Side-chain replacements in a nanobody against a polymerase nucleotidyl transferase domain

The target is a polymerase nucleotidyl transferase domain-containing protein from unclassified Bacillota.

Target sequence: MGFRMPRAREREKMLDAALQRFLSGVVSTDVEQVIHFGSHAAGSVNSSSDIDLIVIRPTSLPFVHRADDLVDLFPPGTPVDLLVYTPEEWSHLSANRGFHKQAREEGRVIYDARRRGRASVAEPGGA

Starting nanobody, numbered sequentially along the chain: QVKLEESGGGLVQAGRSLRLSCAASEHTSSFSWMGWFRQAPGKERESVAVIVRYGGSTSYADSVKGRFTISRDNAKKTLYLQMNSLKPEDTAVYYCAARRFVSSSPISWGQGTQVTVSS

Predicted starting complex, target first:
């Protein structure tokens, strides 16, 4: 008897695989921390969900270019939103009321280079 | 297809102000970021101002900090650029831009609006 996976479950598997490929590659970069948020991180994946990440790295690039080298770590066509901040920017933004503070407190830190090369790679969302 | 249409450009004297508008075919919350870019004759297109979907954080080119302000109205599907204390060096074609997903989407561009600042 055939078994068909729901569209949301199939998308979640695709997003999970893409995120794992990214995390495997990020260890060779100057990225200091990756925070996973949004519906994928919450396990609330639907057919239009994407990967939402905050990436902390030292950079002098304009915002729109900060992710350019990181996008190559994903399979082509992956629906990913990368918010790239410097450590100083992130410290300032996340200390104040609003989205960034909420993301710091409630998001899942899934990579942290400061733990001596240990990536804290958690399973994305799960229900 | 995302459509972006700029308006508000023109000829203006140095020291004066202009406000650019960009009408989008979708709510501004549909995009990872929206922004304004400009291209002067003989130069490469450069980022001027960007506003990010999550948290509404903004970034500006050093040459316009303190003079230009980006803002958006999600309900009106409109992005704005308030340009104060204009200088002849601000003369360029200004483009509205939006990107839905950083890794998988091309940047959507408007047709551009000319801003000319005379001394």
């Amino acid at each position: 008897m055939g078994f068909r996976m729901p569209r949301a479950r199939e998308r979640e598997k695709m997003l999970d695989a893409a995120l794992q490929r990214f995390l495997s590659g990020v260890v060779s970069t100057d990225v200091e921390q990756v925070i996973h948020f949004g519906s994928h991180a919450a396990g609330s994946v639907n057919s239009s969900s994407d990967i939402d990440l905050i990436v902390i790295r030292p950079t002098s690039l304009p915002f729109v270019h900060r992710a350019d080298d990181l996008v190559d770590l994903f399979p082509p066509g992956t629906p990913v939103d990368l918010l790239v901040y410097t450590p100083e920017e992130w410290s300032h933004l996340s200390a104040n009321r609003g989205f960034h503070k909420q993301a710091r407190e409630e998001g899942r830190v899934i990579y942290d280079a400061r733990r001596r090369g240990r990536a804290s790679v958690a399973e994305p969302g799960g229900a | 297809q995302v459509k972006l249409e700029e308006s508000g450009g023109g000829l203006v004297q140095a020291g004066r102000s202009l406000r650019l508008s960009c009408a989008a075919s979708e709510h501004t919350s549909s995009f990872s970021w929206m922004g304004w870019f400009r291209q002067a004759p003989g130069k490469e297109r450069e980022s001027v101002a960007v506003i990010v979907r999550y948290g509404g954080s903004t970034s500006y080119a050093d040459s316009v900090k303190g003079r230009f302000t980006i803002s958006r109205d999600n309900a009106k599907k409109t992005l704005y650029l308030q340009m104060n204390s204009l200088k002849p060096e601000d003369t360029a074609v200004y483009y509205c831009a939006a990107r839905r997903f950083v890794s998988s989407s091309p940047i959507s561009w408007g047709q551009g609006t000319q801003v000319t600042v005379s001394s």

Every structure and effect described here comes from a computer prediction, and none has been measured.

The first step is Y54L, in the nanobody's CDR2 loop. Tyr54 rests against the target's Phe37, Asp52, Leu83 and Phe99 and hydrogen bonds to Asp52. The variant is predicted to bind worse, and it cannot be placed on the target with confidence. Leucine has neither the ring nor the hydroxyl, which probably matter at a site that is both aromatic and acidic.

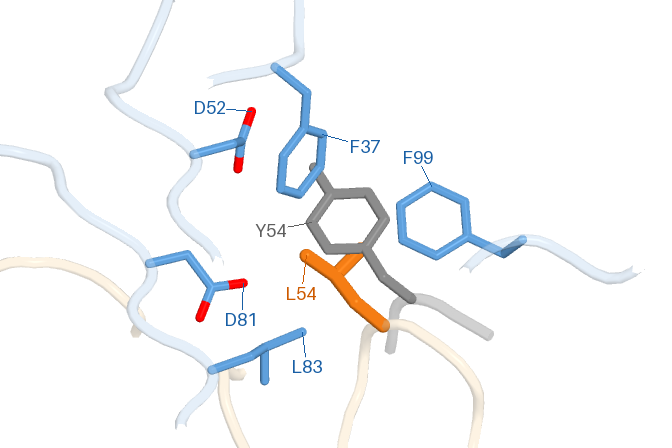
Y54L, with the old side chain in gray, the new one in orange, and target residues Phe37, Asp52, Leu83 and Phe99 in blue. Only one of the repeated predictions is pictured each time, with dashes for its possible hydrogen bonds; only those that persist from model to model count as bonds in the text.

Next comes W33M/S103A. Trp33, in CDR1, touches the target's Val64, while Ser103, in CDR3, lies against Val71 and Val80 and hydrogen bonds to the backbone of Thr78 and Val80. Predicted affinity is lower, again with no reliable pose. Losing either the large ring or the hydroxyl could be responsible.

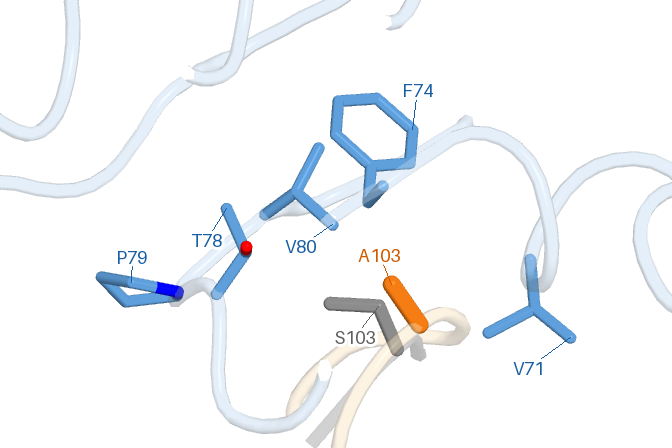
S103A with target residues Val71, Thr78 and Val80.

S57G/F101I changes CDR2 and CDR3 together. Ser57 hydrogen bonds to the target's Tyr85, and Phe101 sits on its Asp50 and Pro79. This pair is predicted to bind better and becomes the best design so far.

The pose shifts. Gly57 only grazes the target's Phe99 and His100, while Ile101 meets Asp81 and forms a backbone hydrogen bond with Val80. The nanobody's Arg99 gains a salt bridge to target Asp68, and its Trp33 reaches Phe63, though CDR2 gives up some hydrophobic packing. The new seating may explain the gain, but neither replacement can be credited alone.

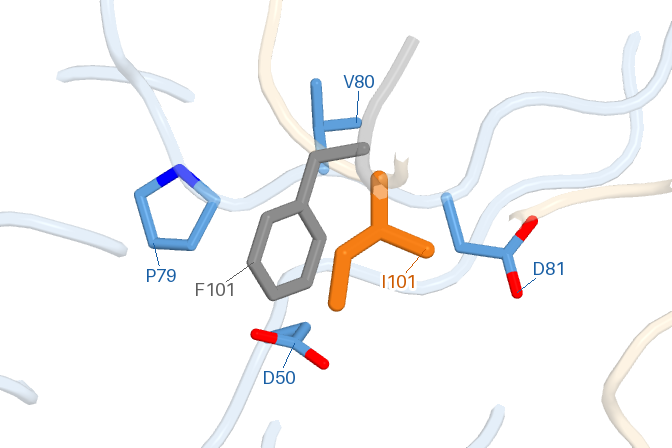
F101I with target residues Asp50, Pro79, Val80 and Asp81.

Building on that design, S32P replaces a CDR1 serine that touches and hydrogen bonds to the target's Asp81. Predicted affinity is much lower. Proline keeps the contact but cannot donate a hydrogen bond, and its ring may also strain the loop.

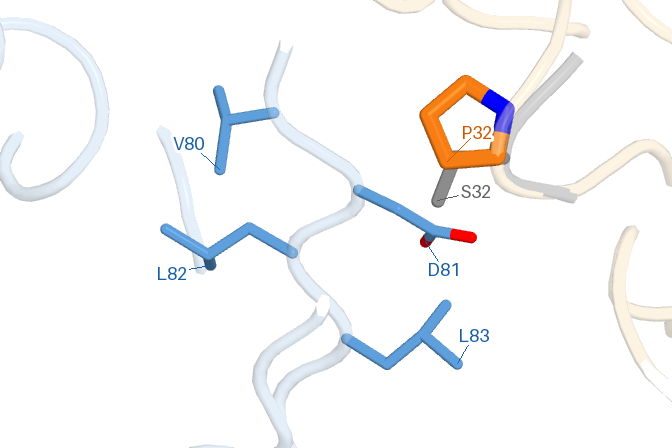
S32P with target residues Val80 to Leu83.

S32N puts asparagine in place of the same serine beside target Asp81. It too is predicted to bind far worse. Asn32 keeps the hydrogen bond, but the nanobody's Ile101 loses touch with Asp81. Together, the two results suggest that this spot needs a donor that is also small.

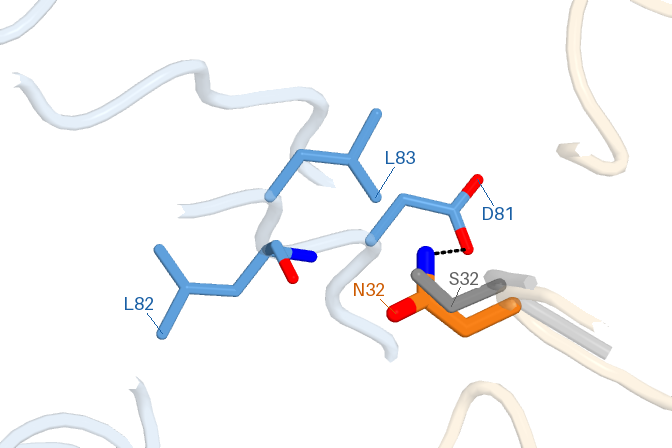
S32N with target residues Asp81, Leu82 and Leu83.

S59I alters a CDR2 serine with no consistent target contact. Predicted affinity is about the same, so the serine stays. Ile59 does reach the target's Phe63 and Tyr85, a reminder that added contacts need not bring a benefit.

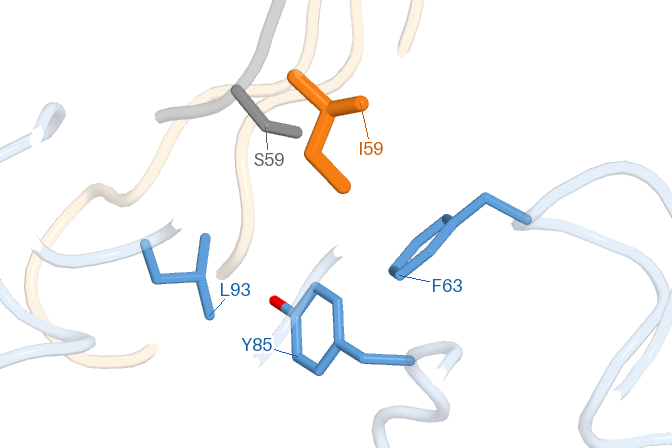
S59I with target residues Phe63, Tyr85 and Leu93.

I101G removes the side chain of Ile101, a residue that packs against target Asp81 and pairs with the backbone of Val80. The result is a far lower predicted affinity. The backbone bond survives, so the likely costs are the lost packing and a floppier CDR3.

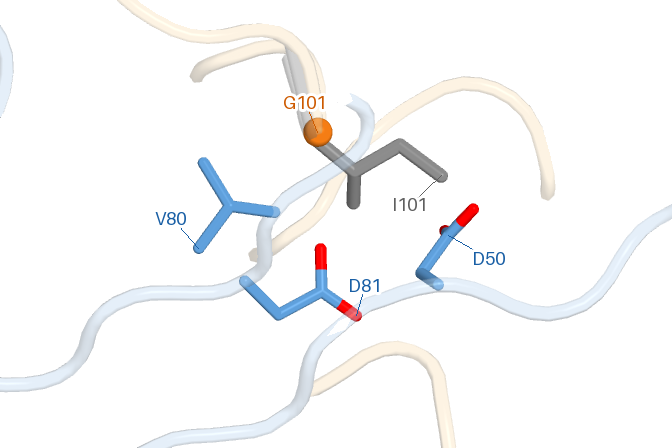
I101G with target residues Asp50, Val80 and Asp81.

The next step, V102S, changes a CDR3 valine lying against Gly77 in a target loop. Predicted affinity is higher, and the serine is carried forward. The backbone hydrogen bond to target Val80 passes from Ile101 to Ser102, Ile101 now packs against Val80, and Ser104 gains a hydrogen bond to the target's Gly77 backbone. A small polar residue seems to let CDR3 settle along this stretch.

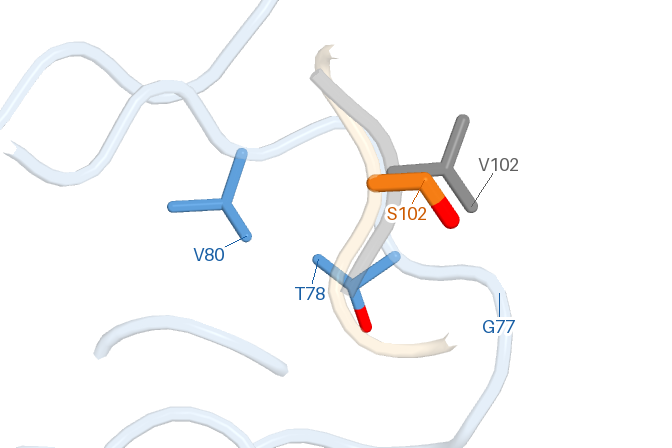
V102S with target residues Gly77, Thr78 and Val80.

I107V shortens a CDR3 residue that touches Val64 on a target helix. The variant is predicted to bind better and is now the best design so far. Val107 touches the same residue, so the contacts do not explain the gain.

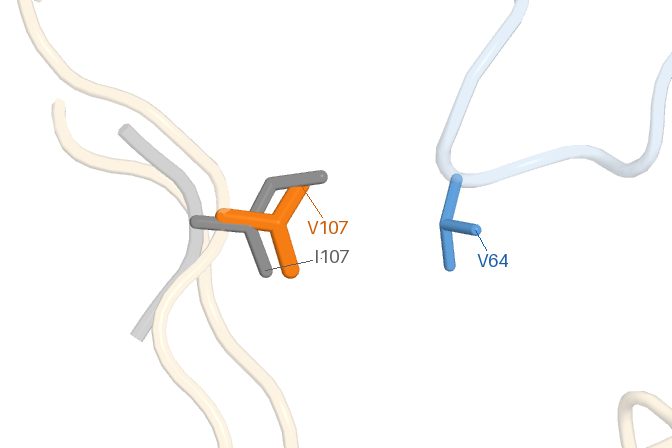
I107V with target residue Val64.

Y54E returns to Tyr54, which now packs on the target's Phe37, Asp52 and Phe99 and still hydrogen bonds to Asp52. Predicted affinity is lower. Glutamate finds no stable partner, and the nanobody's Ser32 and Val52 lose packing too. The ring is gone, and the new negative charge is probably unwelcome near the target's aspartates.

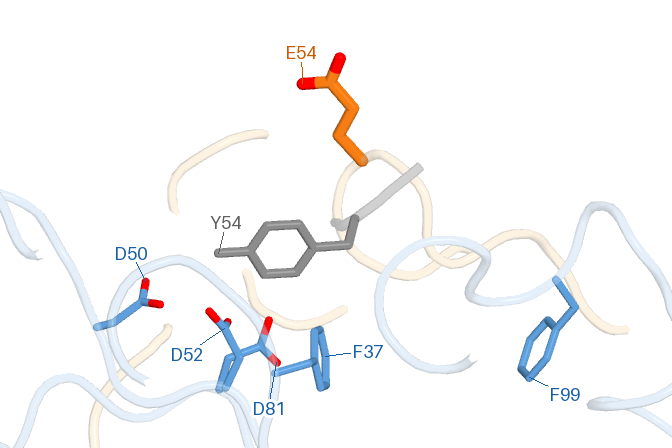
Y54E with target residues Phe37, Asp50, Asp52, Asp81 and Phe99.

V52T/G57N makes two CDR2 positions more polar. Val52 packs on the target's Leu83 and Phe99, and Gly57 just brushes Phe99 and His100. The pair is predicted to bind worse. Asn57 packs on both of those neighbors and hydrogen bonds to His100, but Thr52 keeps only Leu83. A hydroxyl may suit that hydrophobic patch poorly, although the two effects cannot be separated.

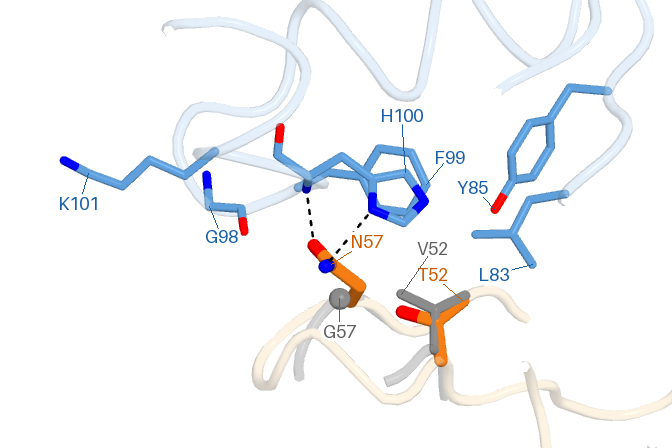
V52T/G57N with target residues Leu83, Phe99 and His100.

W33L swaps out the tryptophan that now spans the target's Phe63, Val64 and Leu83. Predicted affinity is far lower. Leucine holds the first two but misses Leu83, and the nanobody's Ser32 loses its hydrogen bond to Asp81. Being hydrophobic is apparently not enough without the breadth of the indole ring.

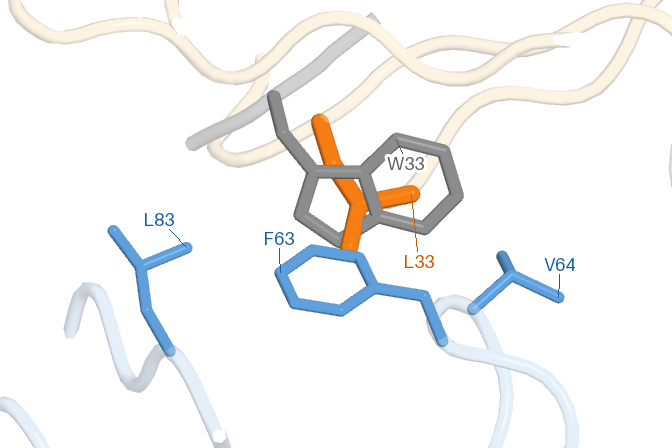
W33L with target residues Phe63, Val64 and Leu83.

W33D/V107L changes that tryptophan again, along with Val107, which shares its contact with target Val64. This variant is predicted to bind much worse and has no dependable pose. A charge against a hydrophobic patch is a plausible cause, but the leucine may contribute.

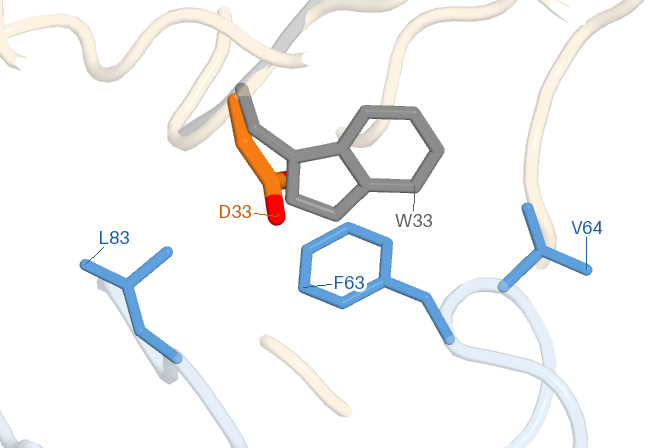
W33D, laid onto the earlier design's pose, with target residues Phe63, Val64 and Leu83.

I101Y places a ring where Ile101 contacts the target's Asp50, Val80 and Asp81. Predicted affinity is much lower. Tyrosine keeps Val80 and Asp81 but not Asp50, and the nanobody's Trp33, Tyr54 and Ser103 all lose packing. Its bulk probably disturbs the fit, so with glycine also faring poorly, a medium size looks preferable.

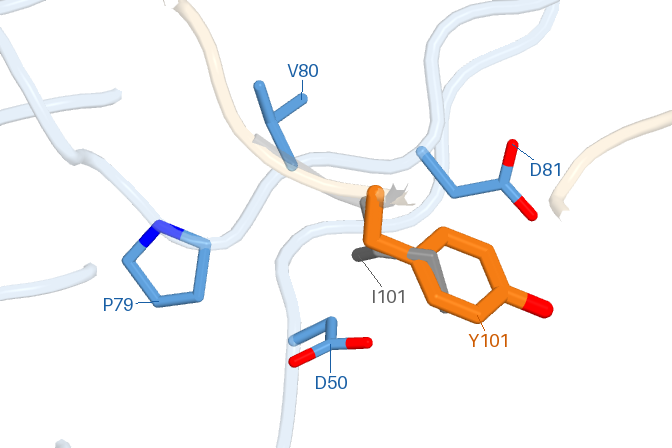
I101Y with target residues Asp50, Pro79, Val80 and Asp81.

Y54N/S102I replaces both the tyrosine at the target's Phe37, Asp52 and Phe99 and the serine paired with the backbone of its Val80. The combination is predicted to bind far worse. Asn54 merely skims target Gln102, and Ile102 lies on Gly77 and Pro79. The Val80 bond moves back to Ile101, and Ser104 loses its bond to Gly77. CDR3 thus resembles its arrangement before V102S, though either replacement could drive the decline.

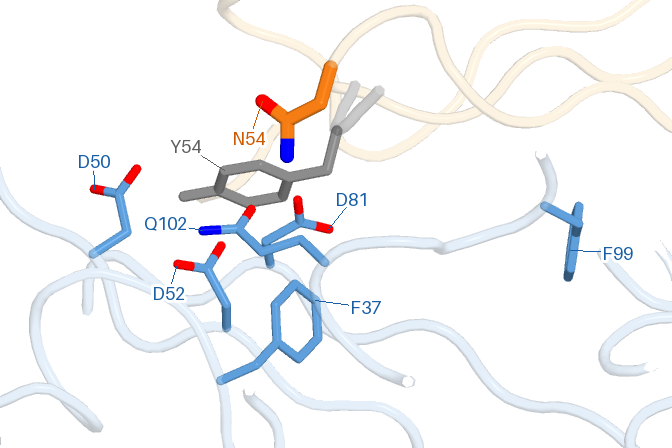
Y54N with target residues Phe37, Asp52, Phe99 and Gln102.

S102G strips the side chain from that serine opposite target Val80. Predicted affinity is lower. The backbone bond remains, but the nanobody's Ser32, Trp33 and Ile101 lose some packing. Glycine may leave the loop too flexible to hold the interface in place.

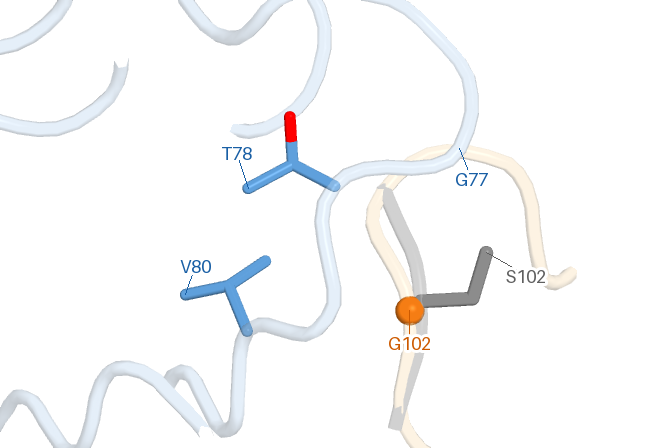
S102G with target residues Gly77, Thr78 and Val80.

Y54D puts aspartate where Tyr54 meets the target's Phe37, Asp52 and Phe99. It is predicted to bind worse. Like glutamate, it makes no lasting contact, and the nanobody's Val52 loses target Phe99. The missing ring and charge repulsion are again the likely reasons.

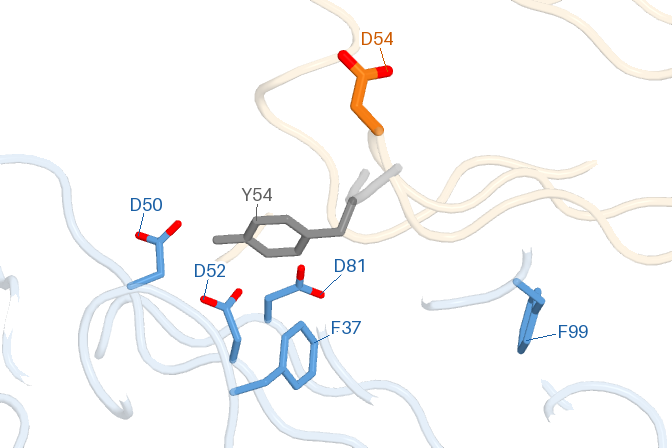
Y54D with target residues Phe37, Asp50, Asp52, Asp81 and Phe99.

The best design overall carries S57G/F101I/V102S/I107V. It is predicted to bind far better than the starting nanobody, with a confidently modelled interface.

Final sequence: QVKLEESGGGLVQAGRSLRLSCAASEHTSSFSWMGWFRQAPGKERESVAVIVRYGGGTSYADSVKGRFTISRDNAKKTLYLQMNSLKPEDTAVYYCAARRISSSSPVSWGQGTQVTVSS

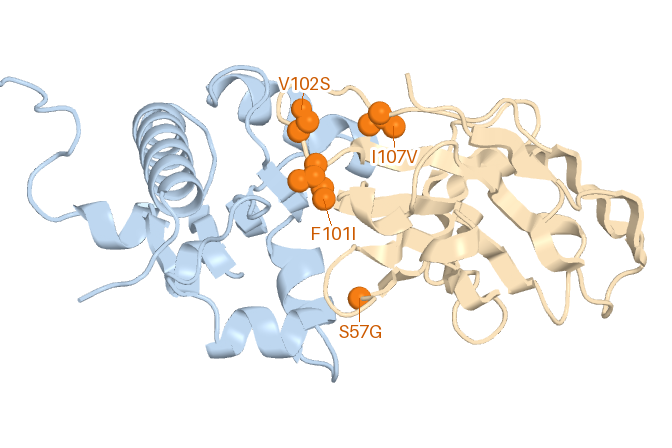
The final complex, with the target in pale blue, the nanobody in pale orange and the changed side chains as orange spheres.

Against this target, the predictions favor broad hydrophobic cover for Phe63, Val64 and Leu83. The nanobody's Trp33 spans all three, supported by its Phe37, Val50, Val52, Val107 and Trp109. The target's acidic residues are met by donors and positive charge: Ser32 bonds to Asp81, Arg53 pairs with Asp50, Asp52 and Asp81, and Arg99 pairs with Asp68. The nanobody's Tyr54 combines a ring for the target's Phe37 and Phe99 with a hydrogen bond to Asp52.

Along the target's Pro75 to Asp81, the predictions favor a CDR3 with a medium, branched side chain at 101, followed by serines at 102 to 104 that hydrogen bond to the target backbone. They argue against shrinking Trp33, giving up the ring or adding an acid at 54, proline or asparagine at 32, tyrosine at 101, and glycine at 101 or 102.